The target is an inner membrane ABC transporter ATP-binding protein from Enterobacteriaceae, and the sequence shown may be just one domain of it.

Target sequence: MSQTPLIKSGLLKEIICKALPLPVDDKSLSEVLHQVGLGKLAARIHDHDRWGDILSSGEKQRIALARLILRRPKWIFLDETTSHLEEQEAIRLLRLVREKLPTSGVIMVTHQPGVWNLADDICDISTVL

The binder is an 87-residue minibinder with this starting sequence: MKTDREIAAEALAFVLEVLRETESDSIEDYVRKLPDGEVIRVNLDADDGELVIHADYDSEDDVDVDVLARTRESAIAVIEAALEALR

Predicted structure:
């Protein structure tokens, strides 16, 4: 709470779109928010609030994935970035990232026995690396 | 004449150095100038105990590397594994 980076207050759209390489219009932002399961926030992108205090850990993880889709990086490294989400939803979101960013290299590392199955389903790391 | 693989490895190596040499959990920007004049920029953003790391290799190809991890320690582990895979 005492450090500025841990408390994000202000306009929701600006917080999500911070440091993106290109401007994002409201329609595109709303669409990505719906896709990551934050449809309730899509109507609130112009609201000012203490979002760092309001958003759950799972909602913050979904926003991080939304930003990832909007940033379109060439290389993505994930370590349990869906740990606050149920397994089926985590699988859906990671498949969504793969679908939206088909040319990006994605490396996923987990510490759980289910890792092996997810690694086979996430991306062709050997082709990119 | 660097490949995307080589660029990613250099960016990750710098991110690893930043994570090992600093103790800050705040938002910080780090810059490394390479011998060939190119620049790697790292932005480290800690949020509620989770790390989001953006590394930009300043070239015409705009190669970006994103690392999403739960802790500084797990980010180091992910990056070490990635560098080993790139060898």
């Amino acid at each position: 709470m005492s450090q500025t980076p841990l408390i994000k207050s202000g306009l929701l759209k600006e917080i999500i779109c911070k440091a993106l390489p290109l401007p994002v219009d409201d329609k595109s932002l709303s669409e990505v928010l719906h896709q990551v399961g934050l449809g309730k926030l899509a109507a609130r992108i112009h609201d000012h609030d203490r979002w760092g205090d309001i958003l759950s850990s799972g909602e913050k993880q979904r926003i991080a994935l939304a930003r990832l889709i909007l940033r379109r990086p060439k290389w993505i490294f994930l370590d349990e970035t869906t740990s606050h989400l149920e397994e089926q939803e985590a699988i859906r979101l990671l498949r969504l990232v793969r679908e939206k960013l088909p040319t990006s290299g994605v490396i996923m590392v987990t510490h759980q026995p289910g890792v092996w199955n997810l690694a086979d389903d996430i991306c062709d790391i050997s082709t990119v690396l | 004449m660097k490949t995307d693989r080589e660029i990613a490895a250099e960016a990750l190596a710098f991110v690893l150095e930043v994570l090992r040499e600093t103790e800050s959990d705040s938002i910080e920007d780090y810059v490394r100038k390479l011998p060939d004049g190119e620049v790697i920029r790292v932005n480290l953003d800690a949020d509620d105990g989770e790390l989001v790391i953006h590394a930009d290799y300043d070239s015409e190809d705009d190669v970006d590397v994103d690392v999403l991890a739960r802790t500084r320690e797990s980010a180091i582990a992910v990056i070490e594994a990635a560098l080993e895979a790139l060898r």

The site on the target includes a helix running through S57 to R71, a strand from W75 to D79 with its flanking loops, and another strand at I107 to V109. All structures here are computed, and every verdict on binding comes from a prediction of the interface rather than a measurement.

Each mutant is made from, and compared with, the parent sequence, meaning the best design so far. Mutations always refer to the binder. At the outset, the model cannot place the binder on the target with confidence.

## Mutant 1: helix 1

R5V leaves computed binding about where it was. It trades a long, positive side chain for a small nonpolar one, but neither version docks reliably, so there are no contacts to interpret.

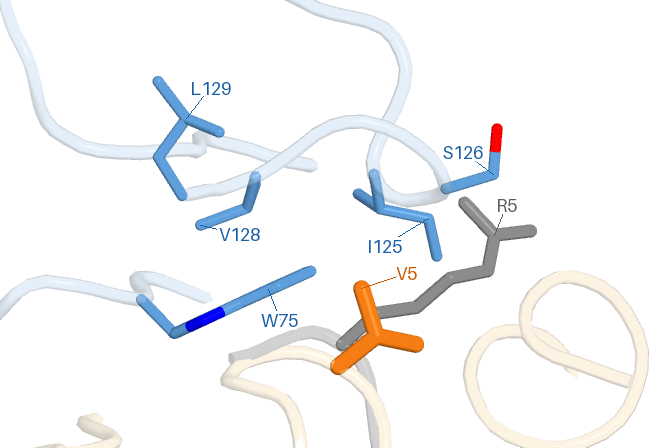
R5V is shown with target W75, I125 and V128, with the old side chain in gray, the new one in orange and target residues in blue. Only one of the repeated predictions is pictured each time, with dashes for its possible hydrogen bonds; a bond that most other predictions lack is treated as absent in the text.

## Mutant 2: strand 4

D66N/L68A scores below the parent sequence. The pair removes a negative charge and most of a hydrophobic side chain from one face of the strand. With placement still uncertain, we cannot tell which loss matters.

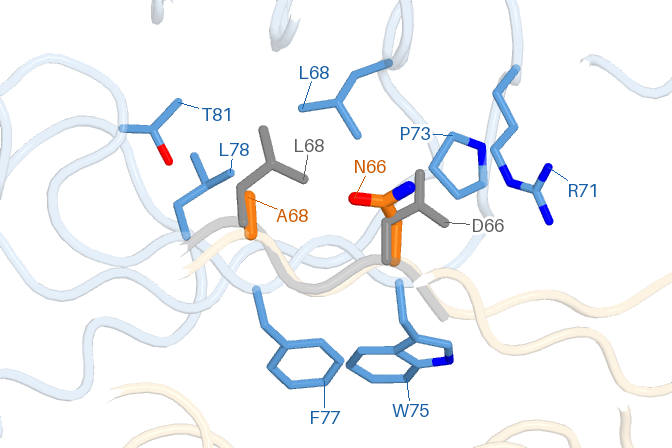
D66N/L68A is shown with target L68, R71, W75 and F77.

## Mutant 3: strand 4

With L68M, the prediction is essentially unchanged. Methionine is a more flexible hydrophobic residue of similar size, so this is a mild substitution, and the binder still has no dependable position.

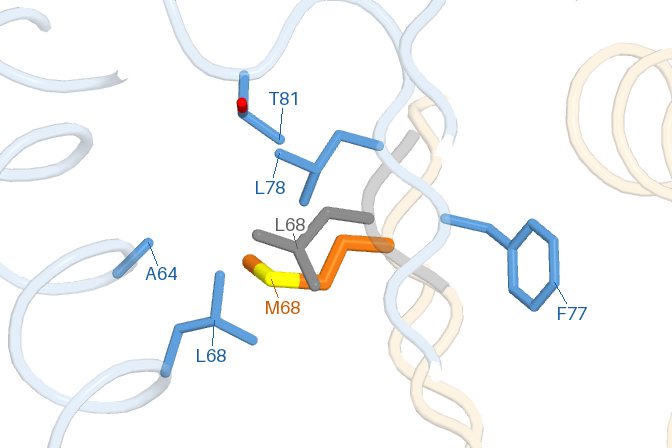
L68M is shown with target A64, L68, L78 and T81.

## Mutant 4: strand 2

D45N/A46V comes out level with the parent sequence. Binder N45 grazes target L6 and I7, while V46 makes no lasting contact. So light a touch appears to add little.

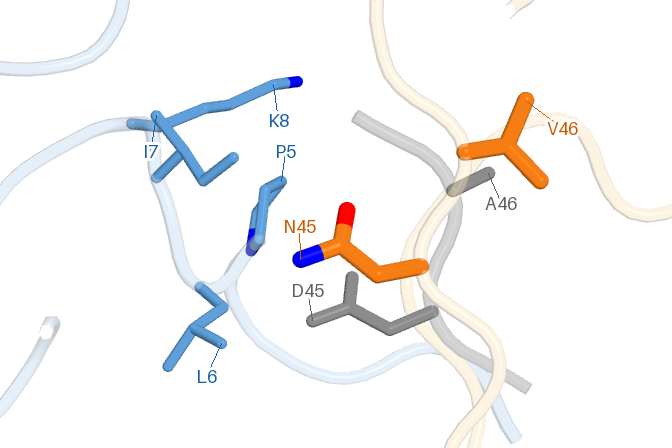
D45N/A46V is shown with target P5, L6, I7 and K8.

## Mutant 5: strand 4

V67P is predicted to diminish binding. There is no trustworthy docked structure to explain why. Proline lacks a backbone NH and fits poorly within strands, so it may distort this one.

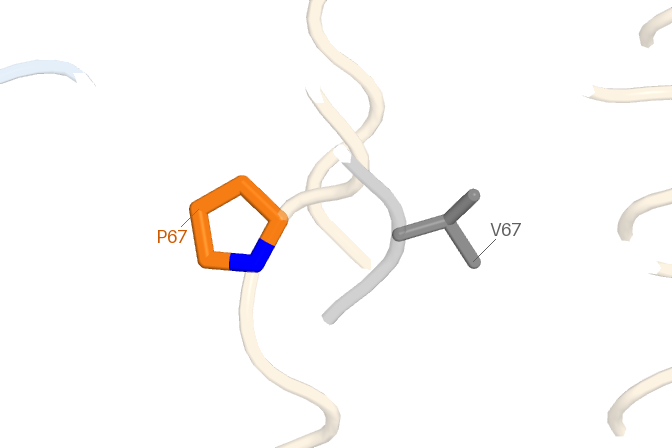
V67P is shown with the old binder laid onto the new pose and no target residue near enough to draw.

## Mutant 6: helices 1 and 2

D4E/V78I comes out ahead in the prediction and becomes the parent sequence. The binder now has a defined position: its E4 forms a salt bridge with target K74, and its I78 packs against target F77, D79 and V109.

Each mutation adds a single carbon while keeping the residue's chemistry. The extra reach plausibly brings the acid to the lysine and the hydrophobic side chain to a largely nonpolar surface, though their contributions cannot be separated.

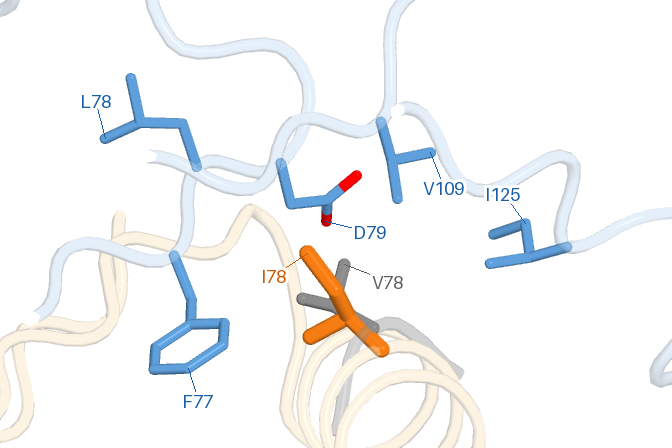
V78I is shown with target F77, D79 and V109.

## Mutant 7: helix 1 and the loop after strand 4

For E4V/R70Q, computed binding goes down. In the parent sequence, binder E4 pairs with target K74, while binder R70 rests on target E80 and hydrogen-bonds to D79 through the backbone. The mutant can no longer be placed confidently. Both mutations remove a charge beside an opposite one on the target, so either could be responsible.

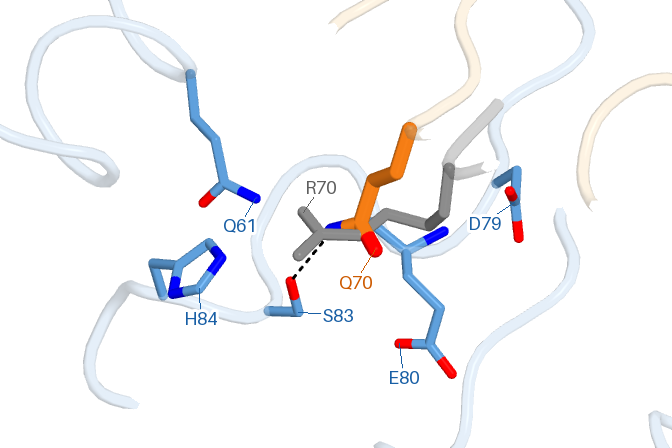
R70Q is shown with target D79, E80, S83 and H84.

## Mutant 8: strand 4 and helix 2

D64E/S74G/A77R is predicted to boost binding, and all three mutations are kept. Binder E64 does what the aspartate did, lying against target P73 and making backbone hydrogen bonds with K74 and W75.

Binder G74 gives up the serine's hydrogen bond to target D79, while R77 brings a positive charge just within reach of that acid. Binder I78 gains target I107, but both it and R70 lose their links to D79. Better charge matching or shifted packing may help, although these mixed changes give no clear explanation.

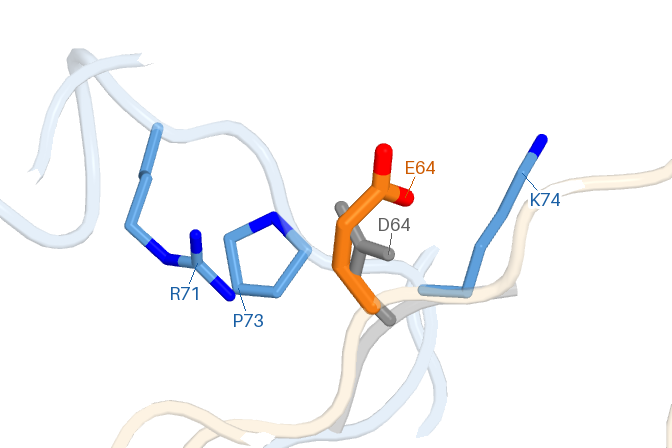
D64E is shown with target R71, P73 and K74.

## Mutant 9: helix 1 and strand 4

L12I/V65N falls behind the parent sequence in the prediction. Binder residue 12 touches target F77 either way. Binder V65 lay against both W75 and F77 of the target, whereas N65 keeps only F77.

Binder A81 also loses target L129, and new packing by binder V63, I78 and L86 does not compensate. A polar amide is probably a poor partner for these aromatic rings, though L12I may contribute.

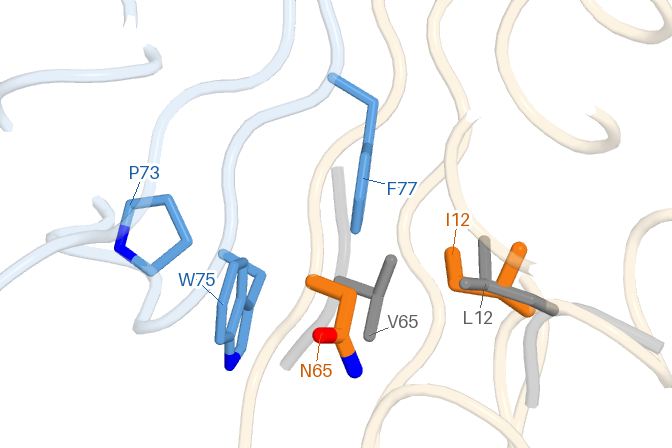
L12I/V65N is shown with target P73, W75 and F77.

## Mutant 10: the loop after helix 1

D25N/S26Y makes no appreciable difference to computed binding. The old residues skim target S2, Q3 and L6, and the new ones skim P5 or L6. Even a large tyrosine finds little to hold here, suggesting that these positions are peripheral.

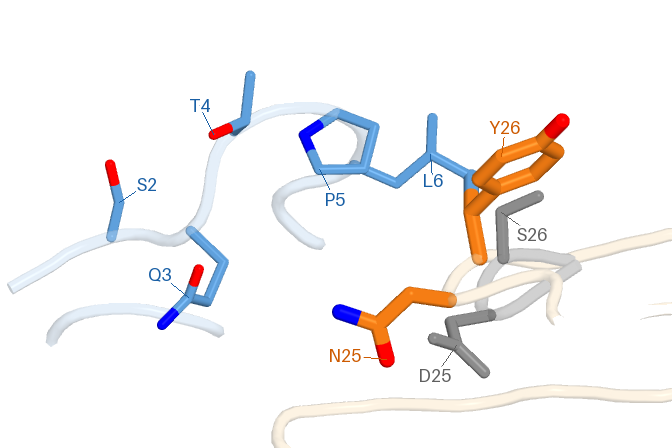
D25N/S26Y is shown with target S2, Q3, P5 and L6.

## Mutant 11: strand 3 and the preceding loop

D48P/E50V scores above the parent sequence and replaces it. Binder V50 trades the glutamate's hydrogen bond with target H84 for packing against K60 and Q61, whose side chains have nonpolar stems. Binder P48 only brushes target S57 and K60, but may stiffen its loop.

Elsewhere, binder D45 gains a salt bridge to target K18, binder L68 meets the target's own L68, and binder I78 regains target D79. Binder H54 loses a hydrogen bond to target R71. The benefit may come from a better overall fit against the target helix.

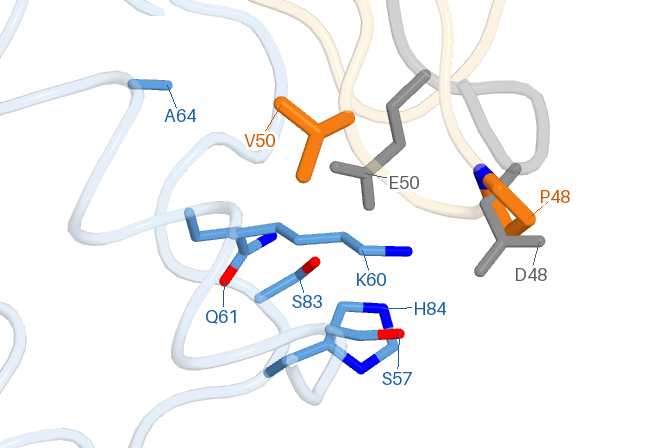
D48P/E50V is shown with target S57, K60, Q61 and H84.

## Mutant 12: helices 1 and 2

A9V/E80R scores about the same as the parent sequence. Neither position holds a steady contact with the target before or after, which probably explains why even a charge reversal goes unnoticed.

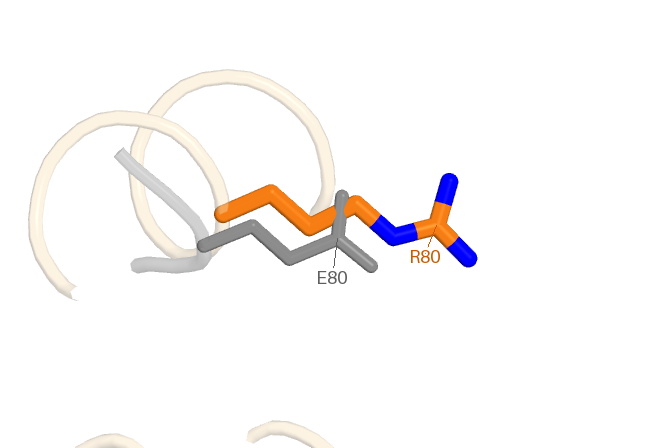
E80R is shown with no target residue close enough to draw.

## Mutant 13: strand 4

With L68K, computed binding drops sharply. Binder L68 sat among target A64, L68, L78 and T81, and its backbone hydrogen-bonded to that of target F77 and D79. With lysine, the model loses confidence in the whole docking arrangement.

This mutation stands alone, so the effect belongs to position 68. The likely cause is the cost of burying a charge in a mostly hydrophobic pocket, which fits the earlier tolerance of methionine.

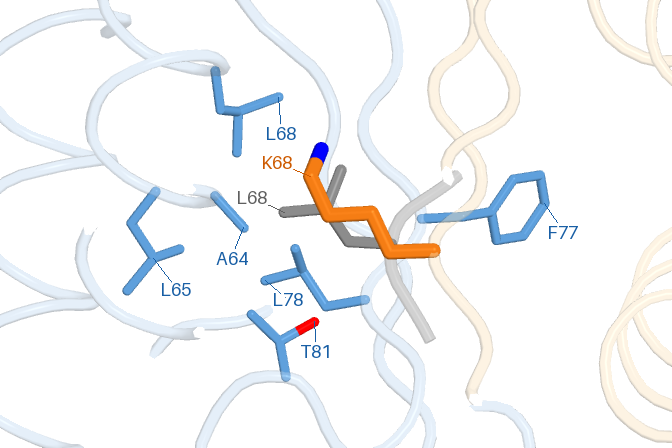
L68K is shown with target A64, L65, L68 and L78.

## Mutant 14: helix 2

Computed binding goes up with A81V/E84A, which is carried forward. Neither old residue had a persistent contact in the parent sequence. Now binder V81 packs against target I125, and A84 lightly touches target V128. Adding nonpolar bulk and removing a nearby charge both seem suited to this hydrophobic stretch of the target.

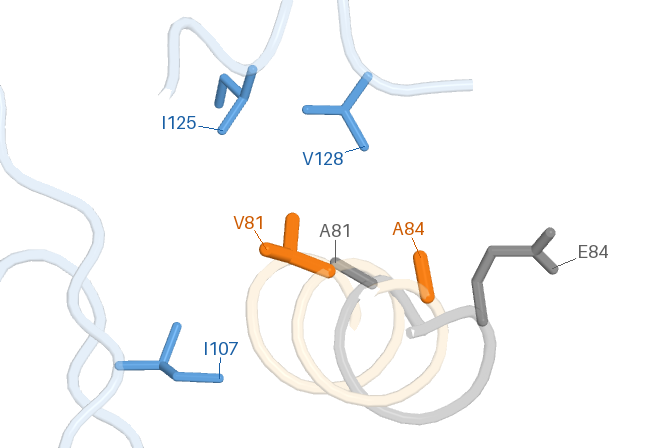
A81V/E84A is shown with target I107, I125 and V128.

## Mutant 15: strands 2, 3 and 4

D47S/A55G/D66S comes out far behind in the prediction. Binder S66 keeps its backbone bonds to target W75 and F77, but loses the aspartate's salt bridge to R71 and its packing on L68 and R71. Binder S47 loses a hydrogen bond to the backbone of target I7, and G55 no longer grazes target R71.

Binder D45, V65 and R70 also lose contacts, and a new bridge from binder E64 to target R71 does not rescue the design. Losing D66 is a plausible cause, but glycine could also weaken strand 3.

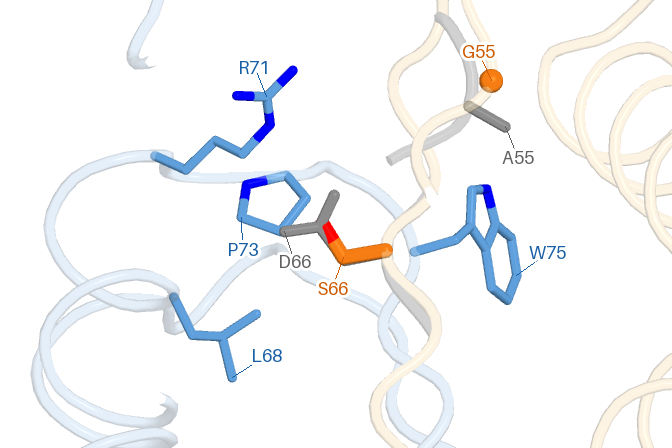
A55G/D66S is shown with target L68, R71, P73 and W75.

## Mutant 16: strand 3

H54E is predicted to boost binding and joins the parent sequence. The histidine simply lay against target R71. Glutamate keeps that packing and adds salt bridges to target R67 and R71, while binder L68 gains a backbone hydrogen bond to target T81. As a lone mutation, it is good evidence that an acid suits this spot on the positively charged helix.

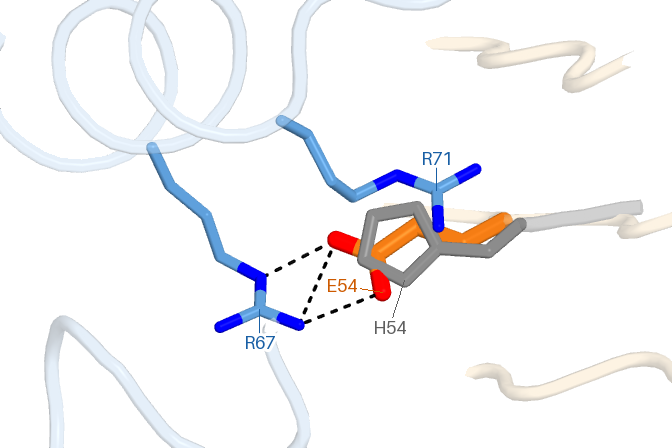
H54E is shown with target R67 and R71.

## Mutant 17: strand 4

V63F/E64D/L68Y scores far below the parent sequence. Binder F63 adds packing on target K74 and W75, and D64 keeps the glutamate's contacts. Binder Y68 retains the backbone pairing but loses target L65 and T81, including the hydrogen bond to T81. Binder L86 also comes off target W75.

Tyrosine may be too bulky and rigid to settle where leucine did, although the accompanying mutations prevent a firm assignment.

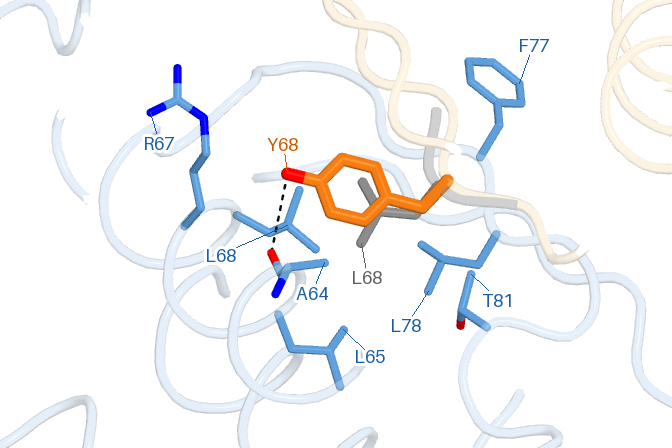
L68Y is shown with target A64, L65, L68, L78 and T81.

## Mutant 18: a loop, strand 4 and helix 2

E28R/D66G/I78V is predicted to diminish binding. Binder R28 loses the glutamate's salt bridge to target K8. Binder G66 keeps only backbone bonds, giving up target L68, R71 and P73, and the shorter V78 no longer reaches target I107 or M108.

Target K74 also switches partners from binder E4 to E64. Every mutation here removes something from the interface, so the cost may well be shared.

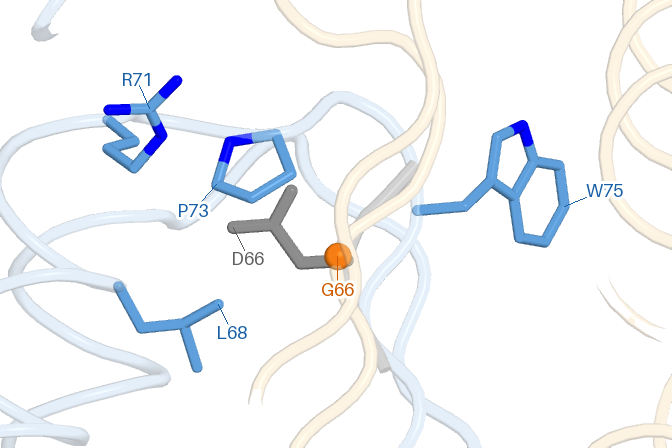
D66G is shown with target L68, R71, P73 and W75.

## Mutant 19: a loop and strand 3

Computed binding goes down with D29T/V52E. Binder position 29 has no steady target contact in either form. Binder V52 only grazed target A64, whereas E52 packs against it and forms a salt bridge with target R67. Meanwhile, binder L68 loses its hydrogen bond to target T81.

A new salt bridge is therefore no guarantee of improvement. The glutamate may be costly to bury, or may compete with binder E54 for the same arginine, but the contacts do not settle this.

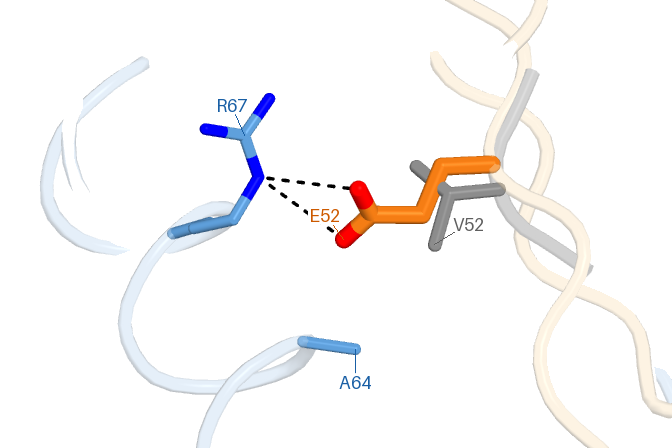
V52E is shown with target A64 and R67.

## The resulting design and its interface

The best design comes from mutant 16 and carries D4E/D48P/E50V/H54E/D64E/S74G/A77R/V78I/A81V/E84A. It scores far above the starting design, and its interface is predicted with confidence.

Final sequence: MKTEREIAAEALAFVLEVLRETESDSIEDYVRKLPDGEVIRVNLDADPGVLVIEADYDSEDDVEVDVLARTREGAIRIIEVALAALR

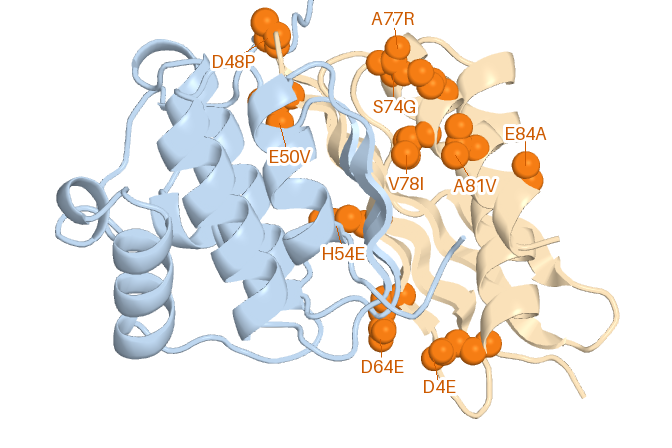
The whole final complex is shown with the target in pale blue, the binder in pale orange and side chains that differ from the start as orange spheres.

The predictions favor a binder that pairs a strand with the target's strand. Binder residues 64, 66, 68 and 70 make backbone hydrogen bonds along target K74 to D79, and nonpolar side chains surround this pairing. Binder L68 fills the pocket formed by target A64, L65, L68, L78 and T81. Binder A8, L12, V65, V67, A82 and L86 cover target W75 and F77, while binder I78 extends to target I107 through V109. Binder V50 rests against target K60 and Q61.

Around this core, the predictions favor complementary charges. Binder E54, D56 and D66 gather at target R71, with E54 also reaching R67. Binder E4 pairs with target K74, binder E28 with target K8, and binder R77 with target D79. The clearest evidence is for a medium-sized hydrophobic residue at binder position 68 and an acid at 54, since both positions were tested alone.

The changes to avoid are lysine at binder position 68 and proline at 67. Evidence from combined mutations also argues against tyrosine or alanine at 68, a polar residue at 65, a smaller one at 78, removal of the acids at 4, 28 or 66, and an extra acid at 52.